Researcher: The target is a response regulator transcription factor from Gallaecimonas pentaromativorans.

Target sequence: MSTPSLVAIVDDEAPIRAALNSLVRVLGYQAVEFDCAEAFLASAAYSHSQCQCLIVDVQMPGMSGLELLDKLKNEANPLPVIIISAHFESKTKQKPDGALCMLSKPFSAEQMIACLDEALSA

Starting antibody Fv, with heavy (HC) and light (LC) chains each numbered sequentially: VH: QVQLQESGPGLVKPSETLSLTCTVSGFSISSLLWSWIRQPPGKGLEWIGYIDSKGFTNFHSPLKSRVTISVDTSKNQFSLKLSSVTAADTAVYYCAKAGHFTGSSGVIVFAYAYWGQGTLVTVSS VL: DIQMTQSPSSLSASVGDRVTITCRASENIYFSLAWYQQKQGKAPKLLLYAASNLADGVPSRFSGSGSGTDYTLTISSLQPEDFATYFCQHFLSATFTFGQGTKLEIK

Co-folded model of the target and the binder:
């Protein structure tokens, strides 16, 4: 029996983190939560590459989700990144370079499941 | 529309295995969260567990060692097995499907939008 | 596990009354709460989800409120078809938990 994939969740809003944790666990994955990008960067999930997918919110105090994405891209880190945003986009077609997916809040569970399947499928 | 129906023996002997099947129509069984919930006569609802689209299961902790939930995709069915039953396992057993919803607070939640009719299972000699 | 405690366990009321039922979680459940109505001999029916949102076909006399650990179901003017047992339920950390139920009886 293989170890379940670990998904890191970075979002400063506790209700959103809790909902995402539940969704990730429902799919049979493990989840670890961080309330800011700096906490993720200080963690073994980052430093020891223990997670297989990162879900990160754009709008956070301190380092933004886009800044975190850019840091990972500059490190050539292959970690799949799912970006979520609280803002409606005037042009919904433009995901950030280096992200696997971008979803606007409120997104459906089906949208997130599709992104997770792409990130974690073998 | 979506319809769920429980089937199985209404009488099970103590120490044996309770076995129920839920037949689903109007939805593919490959969608999220197919669950078993029970209600002892005159008492409240007790969540037993679920199975998801990837075959992952989670169970109510006190029942975990005795419960199995499985899916048969070719028949669009999911099943409950509860081993080593006692009189305390006498209940109406429901199958249910959790839907997902986004509330006005922006939180995605799961709640049971679809229920079977329920089937009484009595554990008795 | 998160425990859900409903109060009262039962109450008697008359048609036209305003009724409130409370549900308390042992920890913050972040609006991840649903309410169900169950008439005798029937399966439960979803009334509200995400604490305050009405499910399809549910009359506007039903409403929900609350945050954190404390949530309330309100029926603003009780109708004869509203006599039933009511359950709250949360979903968090991939587990579901129901409250013990509140039986609403005709006075």
């Amino acid at each position: 029996m293989s170890t379940p994939s670990l998904v890191a969740i970075v979002d400063d809003e506790a209700p959103i983190r809790a909902a995402l944790n539940s969704l990730v666990r429902v799919l049979g994955y493990q989840a670890v939560e961080f309330d800011c990008a700096e906490a993720f960067l200080a963690s073994a999930a980052y430093s020891h590459s223990q997670c297989q997918c990162l879900i990160v919110d754009v709008q956070m105090p301190g380092m933004s989700g886009l800044e975190l994405l850019d840091k990972l891209k500059n490190e050539a880190n292959p970690l799949p990144v799912i970006i979520i945003s609280a803002h409606f986009e005037s042009k919904t077609k433009q995901k950030p370079d280096g992200a696997l997916c971008m979803l606007s809040k409120p997104f459906s569970a089906e949208q997130m499941i599709a992104c997770l399947d792409e990130a974690l499928s073998a | 529309q979506v319809q769920l129906q429980e089937s199985g023996p209404g009488l099970v002997k103590p120490s044996e295995t309770l076995s129920l099947t839920c037949t689903v129509s109007g939805f593919s069984i490959s969608s999220l969260l197919w669950s078993w919930i029970r209600q002892p006569p005159g008492k409240g609802l007790e969540w037993i567990g679920y199975i998801d689209s990837k075959g992952f299961t989670n169970f109510h902790s006190p029942l975990k060692s005795r419960v199995t939930i499985s899916v048969d995709t070719s028949k669009n069915q999911f099943s409950l097995k509860l081993s080593s039953v006692t009189a305390a396992d006498t209940a109406v057993y429901y199958c249910a499907k959790a839907g997902h919803f986004t509330g006005s607070s922006g939180v995605i939640v799961f709640a049971y939008a679809y229920w079977g009719q329920g089937t009484l299972v009595t554990v008795s000699s | 596990d998160i425990q859900m405690t409903q109060s009262p366990s039962s109450l008697s009321a008359s048609v036209g009354d305003r009724v409130t039922i409370t549900c308390r979680a042992s920890e913050n459940i972040y609006f991840s709460l649903a309410w169900y109505q169950q008439k005798q001999g029937k399966a439960p029916k979803l009334l509200l989800y995400a604490a305050s949102n009405l499910a399809d076909g549910v009359p506007s006399r039903f409403s929900g409120s609350g945050s954190g650990t404390d949530y309330t179901l309100t029926i603003s003017s009780l109708q004869p078809e509203d006599f039933a047992t009511y359950f709250c339920q949360h979903f968090l950390s991939a587990t579901f938990t129901f409250g013990q139920g509140t039986k609403l009886e005709i006075k």

Modeller: Every structure and binding outcome here is predicted, and none is measured.

Researcher: What happens with HC F56D and HC F110R?

Modeller: Predicted binding is greatly reduced. HC F56 rests against target L27 and G28, and HC F110 against target L23, whereas the variant cannot be placed reliably. Charges probably suit these nonpolar contacts poorly, though either replacement could be responsible.

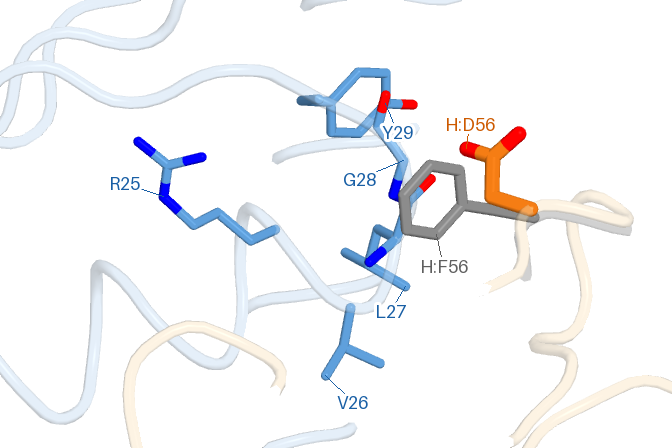
HC F56D, overlaid on the parent pose near target V26 to Y29, with the old side chain gray, the new orange and the target blue. Only one of the repeated predictions is pictured each time, with dashes for its possible hydrogen bonds; the text goes by what most predictions agree on, which may be fewer bonds.

Researcher: And HC T102V alone?

Modeller: It reduces predicted binding. The threonine lies against target P106, but with valine the pose is uncertain. The contacts don't explain why swapping a hydroxyl for a methyl has this effect.

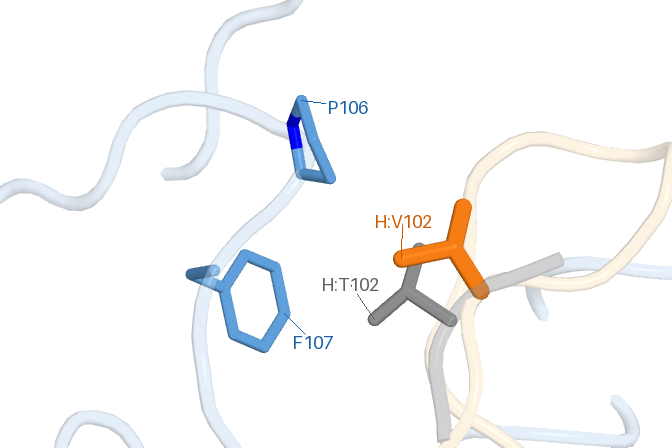
HC T102V beside target P106 and F107.

Researcher: Suppose HC T102V comes with HC I108W.

Modeller: Predicted binding is essentially unchanged. The valine only grazes target P106, while tryptophan extends the isoleucine's contact with target F107 to A19 and L20. That wider nonpolar contact may offset the valine. Neither is kept.

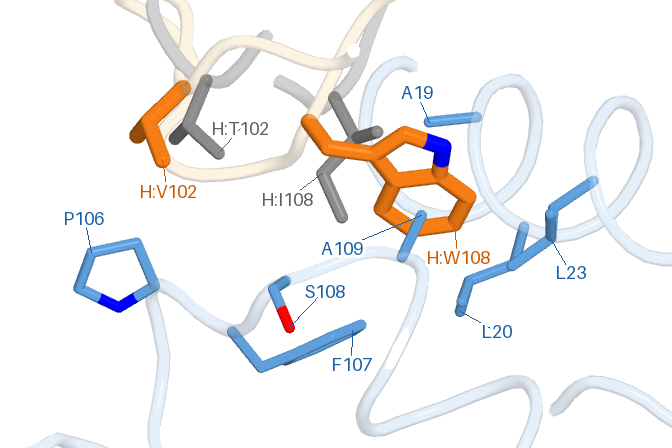
HC I108W and HC T102V near target A19, L20, P106 and F107.

Researcher: What about HC I108F with LC S93D?

Modeller: This pair also leaves predicted binding about level. Phenylalanine reaches target A19, L20 and L23 as well as F107. Aspartate retains the serine's backbone hydrogen bond to target S22, which needs no particular side chain. The parent sequence stays.

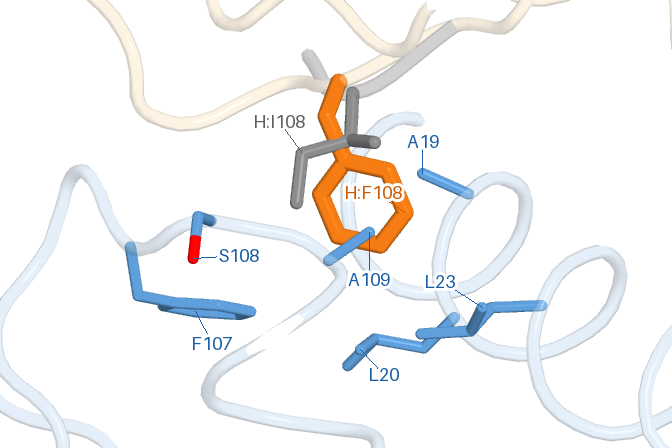
HC I108F among target A19, L20, L23 and F107.

Researcher: How do HC K54R and HC I108P fare?

Modeller: Predicted binding is improved, and both enter the parent sequence. Arginine keeps the lysine's salt bridge to target D117 and adds hydrogen bonds to target Y29 and the L27 backbone. Proline touches target A109 as well as F107. Backbone hydrogen bonds also appear between HC G106 and target F107, and from HC Y50 to target V26. Proline may steady the CDR-H3 loop, but its share cannot be separated from arginine's.

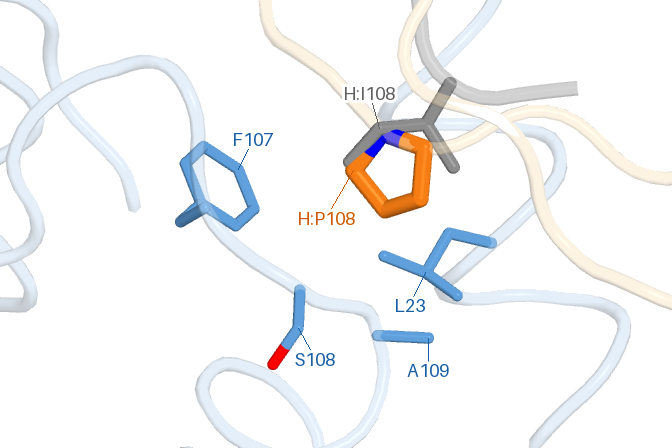
HC I108P beside target F107, S108 and A109.

Researcher: The next step is HC H100S with LC N53S.

Modeller: These improve predicted binding and are carried forward. The histidine contacts target S108 and A109 and hydrogen-bonds to E110, while serine merely brushes A109 and E110. LC position 53 has no lasting target contact either way. HC L32 regains contact with target I113, but the contacts offer no clear explanation.

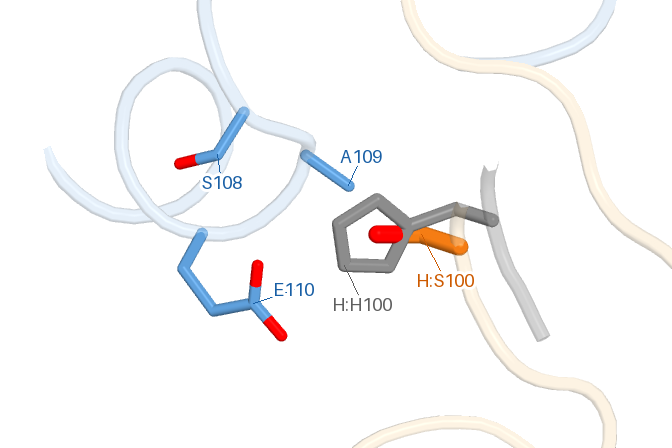
HC H100S near target S108, A109 and E110.

Researcher: What do HC L33R and LC Y30T do?

Modeller: Predicted binding is reduced. Where leucine touches target V26, arginine contacts both V26 and L27 and hydrogen-bonds to their backbone, but HC Y50 loses its hold on V26. Threonine keeps only target A18 from the tyrosine's contacts with A14, P15 and A18. The new bonds apparently don't repay these losses.

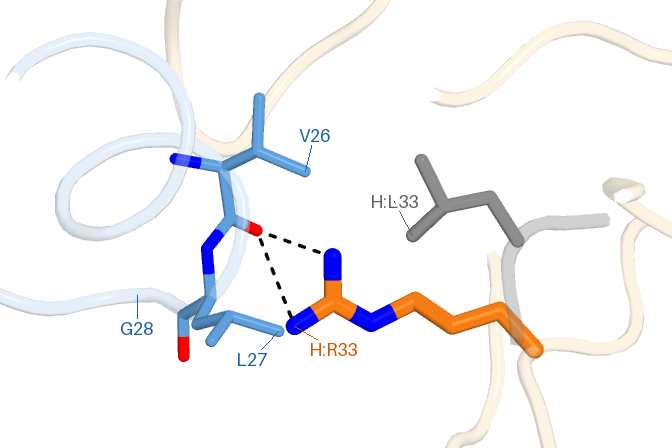
HC L33R beside target V26, L27 and G28.

Researcher: And HC Y50F with LC Y30L?

Modeller: There is no real change in predicted binding, so neither is adopted. Without the hydroxyl, HC F50 loses the hydrogen bond to target V26 and hardly meets it. LC L30 trades target A14, P15 and A18 for N21. New contacts from HC V107 and P108 to target L23 may compensate.

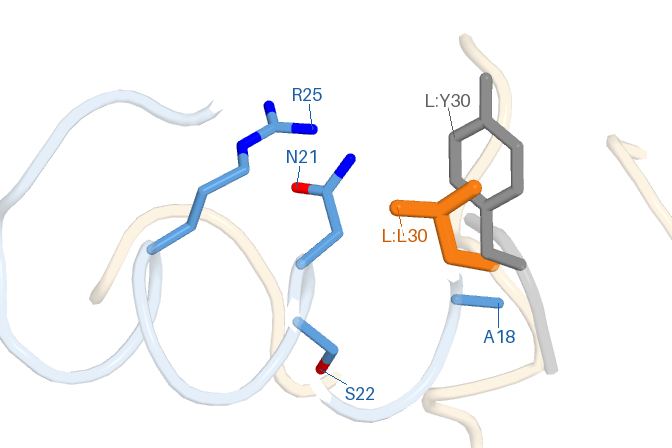
LC Y30L near target A18, N21 and S22, with the parent binder overlaid on the new pose.

Researcher: What if HC T102V is paired with LC S93I?

Modeller: Predicted binding is about the same, and the parent sequence stands. Valine sits against target P106 as threonine does, so its earlier cost seems to depend on context. Isoleucine gives up the serine's backbone bond to target S22, suggesting that bond is dispensable.

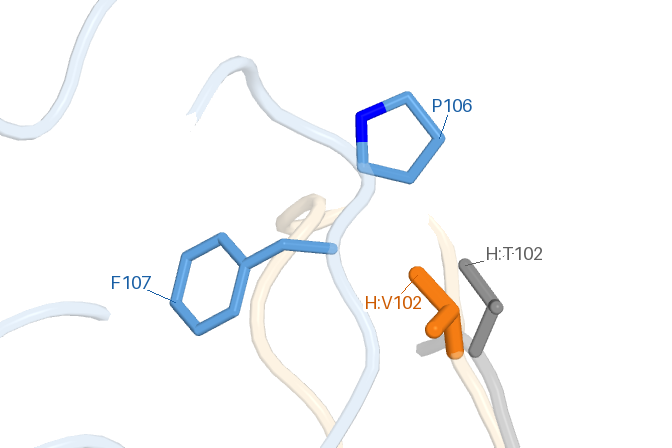
HC T102V next to target P106 and F107.

Researcher: How about HC Y50F with HC G106R?

Modeller: Together they reduce predicted binding. Phenylalanine still touches target V26, without the hydrogen bond. Arginine contacts target K105 and P106 and bonds to the K105 backbone, but the glycine's backbone pairing with target F107 disappears, as does HC T102's contact with target P106. Since HC Y50F is tolerated in another pairing, losing glycine is the likelier cause.

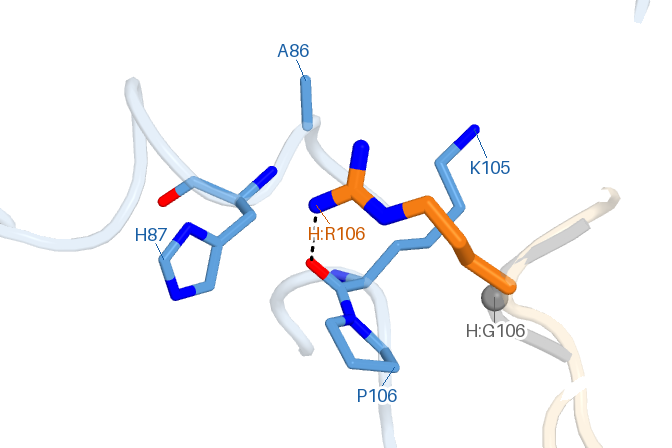
HC G106R near target K105 and P106.

Researcher: And LC Y30H by itself?

Modeller: Predicted binding is effectively unchanged. The smaller ring keeps target P15 and A18 but leaves A14, and LC F31 now meets target P15. Tyrosine seems unnecessary here, though it remains in the parent sequence.

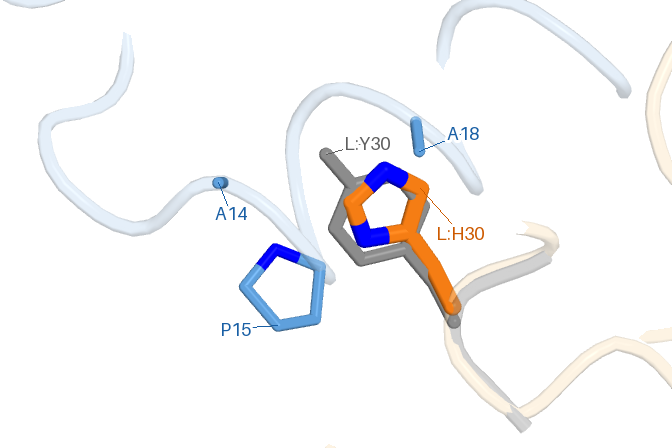
LC Y30H beside target A14, P15 and A18.

Researcher: What follows from HC F56N and LC F96Y?

Modeller: Reduced predicted binding. Asparagine exchanges the ring's contact with target L27 and G28 for a hydrogen bond to the L27 backbone. LC F96 lies against target V26, which tyrosine scarcely reaches. Both replacements add polarity and lose nonpolar contact, a plausible reason for the decline.

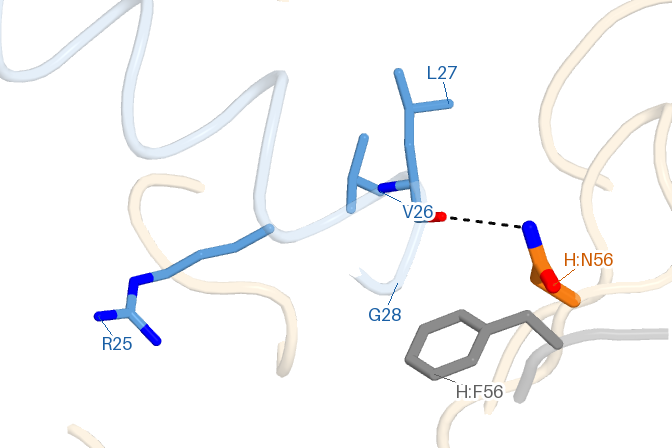
HC F56N near target V26, L27 and G28.

Researcher: Next come HC G103N and HC S105Y.

Modeller: Predicted binding is improved, so the parent sequence takes both. The glycine has no stable target contact, and asparagine only skims target A19. Tyrosine covers target P15 and I16, where serine meets just I16. A ring on this nonpolar helix surface is a plausible benefit, but neither replacement is assessed alone.

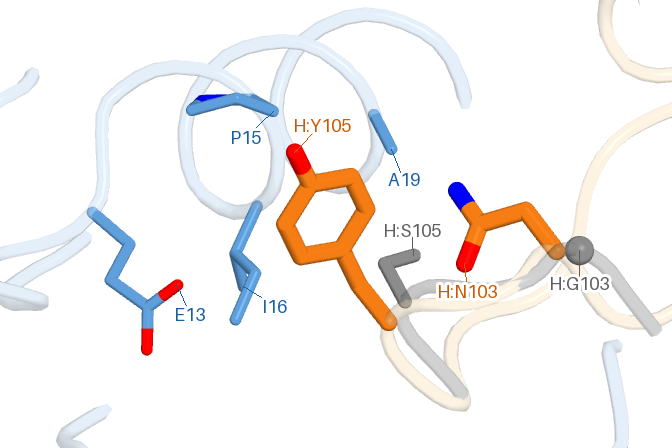
HC S105Y and HC G103N near target P15, I16 and A19.

Researcher: What about HC P108L with LC S93R?

Modeller: Predicted binding is sharply reduced. Leucine keeps the proline's contacts with target S108 and A109 but swaps F107 for L23. HC G106 and V107 also lose their hold on target F107. Arginine makes a backbone bond to target S22, which the serine now only brushes. Other replacements at LC 93 are tolerated, so I suspect a disturbed CDR-H3 loop, without excluding the arginine.

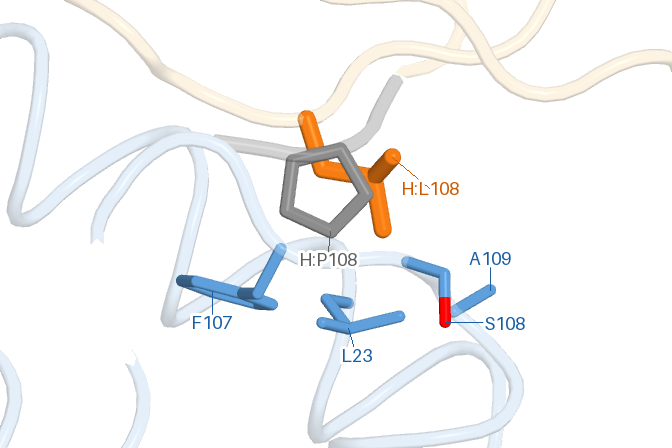
HC P108L among target L23, F107, S108 and A109.

Researcher: And LC S32L?

Modeller: It improves predicted binding and joins the parent sequence. Serine makes no consistent target contact, whereas leucine settles against target A18 and A19, and HC V107 gains target I16. Some contacts lapse, including LC L92 with target A18. The small alanines probably leave room for a larger nonpolar side chain.

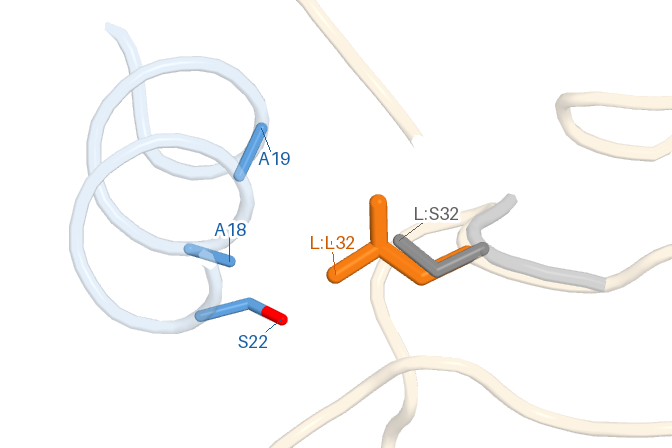
LC S32L beside target A18, A19 and S22.

Researcher: What happens with HC R54I and HC P108S?

Modeller: Predicted binding is greatly reduced. Isoleucine still touches target L27 but cannot make the arginine's hydrogen bonds to its backbone and to target Y29. Serine bonds to the backbone of target F107 and A109, yet loses the proline's snug contact with F107 and S108. Either loss could matter.

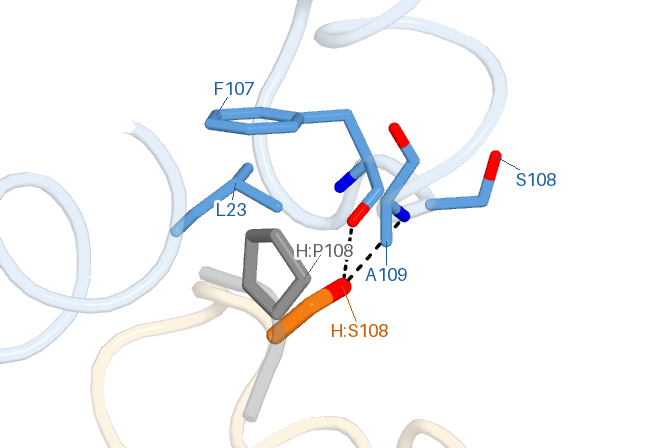
HC P108S near target F107, S108 and A109.

Researcher: Which design is best overall?

Modeller: The one carrying HC K54R, H100S, G103N, S105Y and I108P with LC S32L and N53S. Its predicted binding is greatly improved over the start, and its modelled interface is confident.

Final sequence: VH: QVQLQESGPGLVKPSETLSLTCTVSGFSISSLLWSWIRQPPGKGLEWIGYIDSRGFTNFHSPLKSRVTISVDTSKNQFSLKLSSVTAADTAVYYCAKAGSFTNSYGVPVFAYAYWGQGTLVTVSS VL: DIQMTQSPSSLSASVGDRVTITCRASENIYFLLAWYQQKQGKAPKLLLYAASSLADGVPSRFSGSGSGTDYTLTISSLQPEDFATYFCQHFLSATFTFGQGTKLEIK

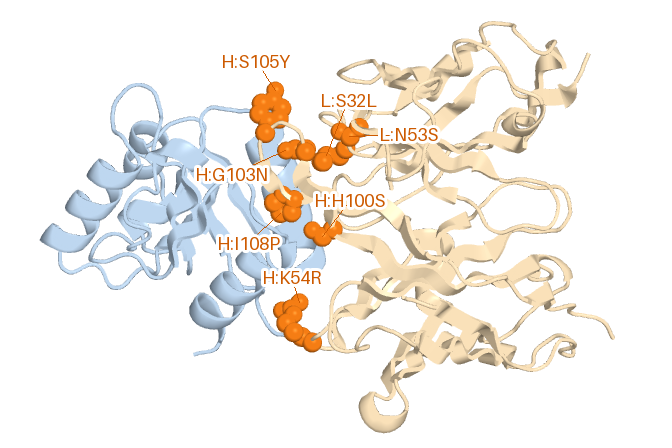
The whole final complex, with the target pale blue, the binder pale orange and side chains that differ from the start as orange spheres.

Researcher: What does this target want from a binder?

Modeller: The predictions favor nonpolar cover along the target helix from A14 to L27. LC L32 supplies it at target A18 and A19, the only gain traced to a single replacement. HC Y105 covers target P15 and I16, while HC F56, HC F110 and LC F96 surround target V26. At the helix end, they favor a long hydrogen-bond donor, HC R54, reaching target L27 and Y29.

Along the target loop from P106 into A109, they favor HC G106 pairing with the F107 backbone and a compact, rigid HC P108. LC positions 30 and 93 and the HC Y50 hydroxyl look more negotiable.

Judging from paired replacements, they disfavor charged or more polar residues in place of the rings around target L23 to G28, arginine at HC 33 or 106, and giving up HC R54 or P108. New hydrogen bonds appear in several variants with reduced predicted binding, so avoid gaining them at the expense of existing close contacts.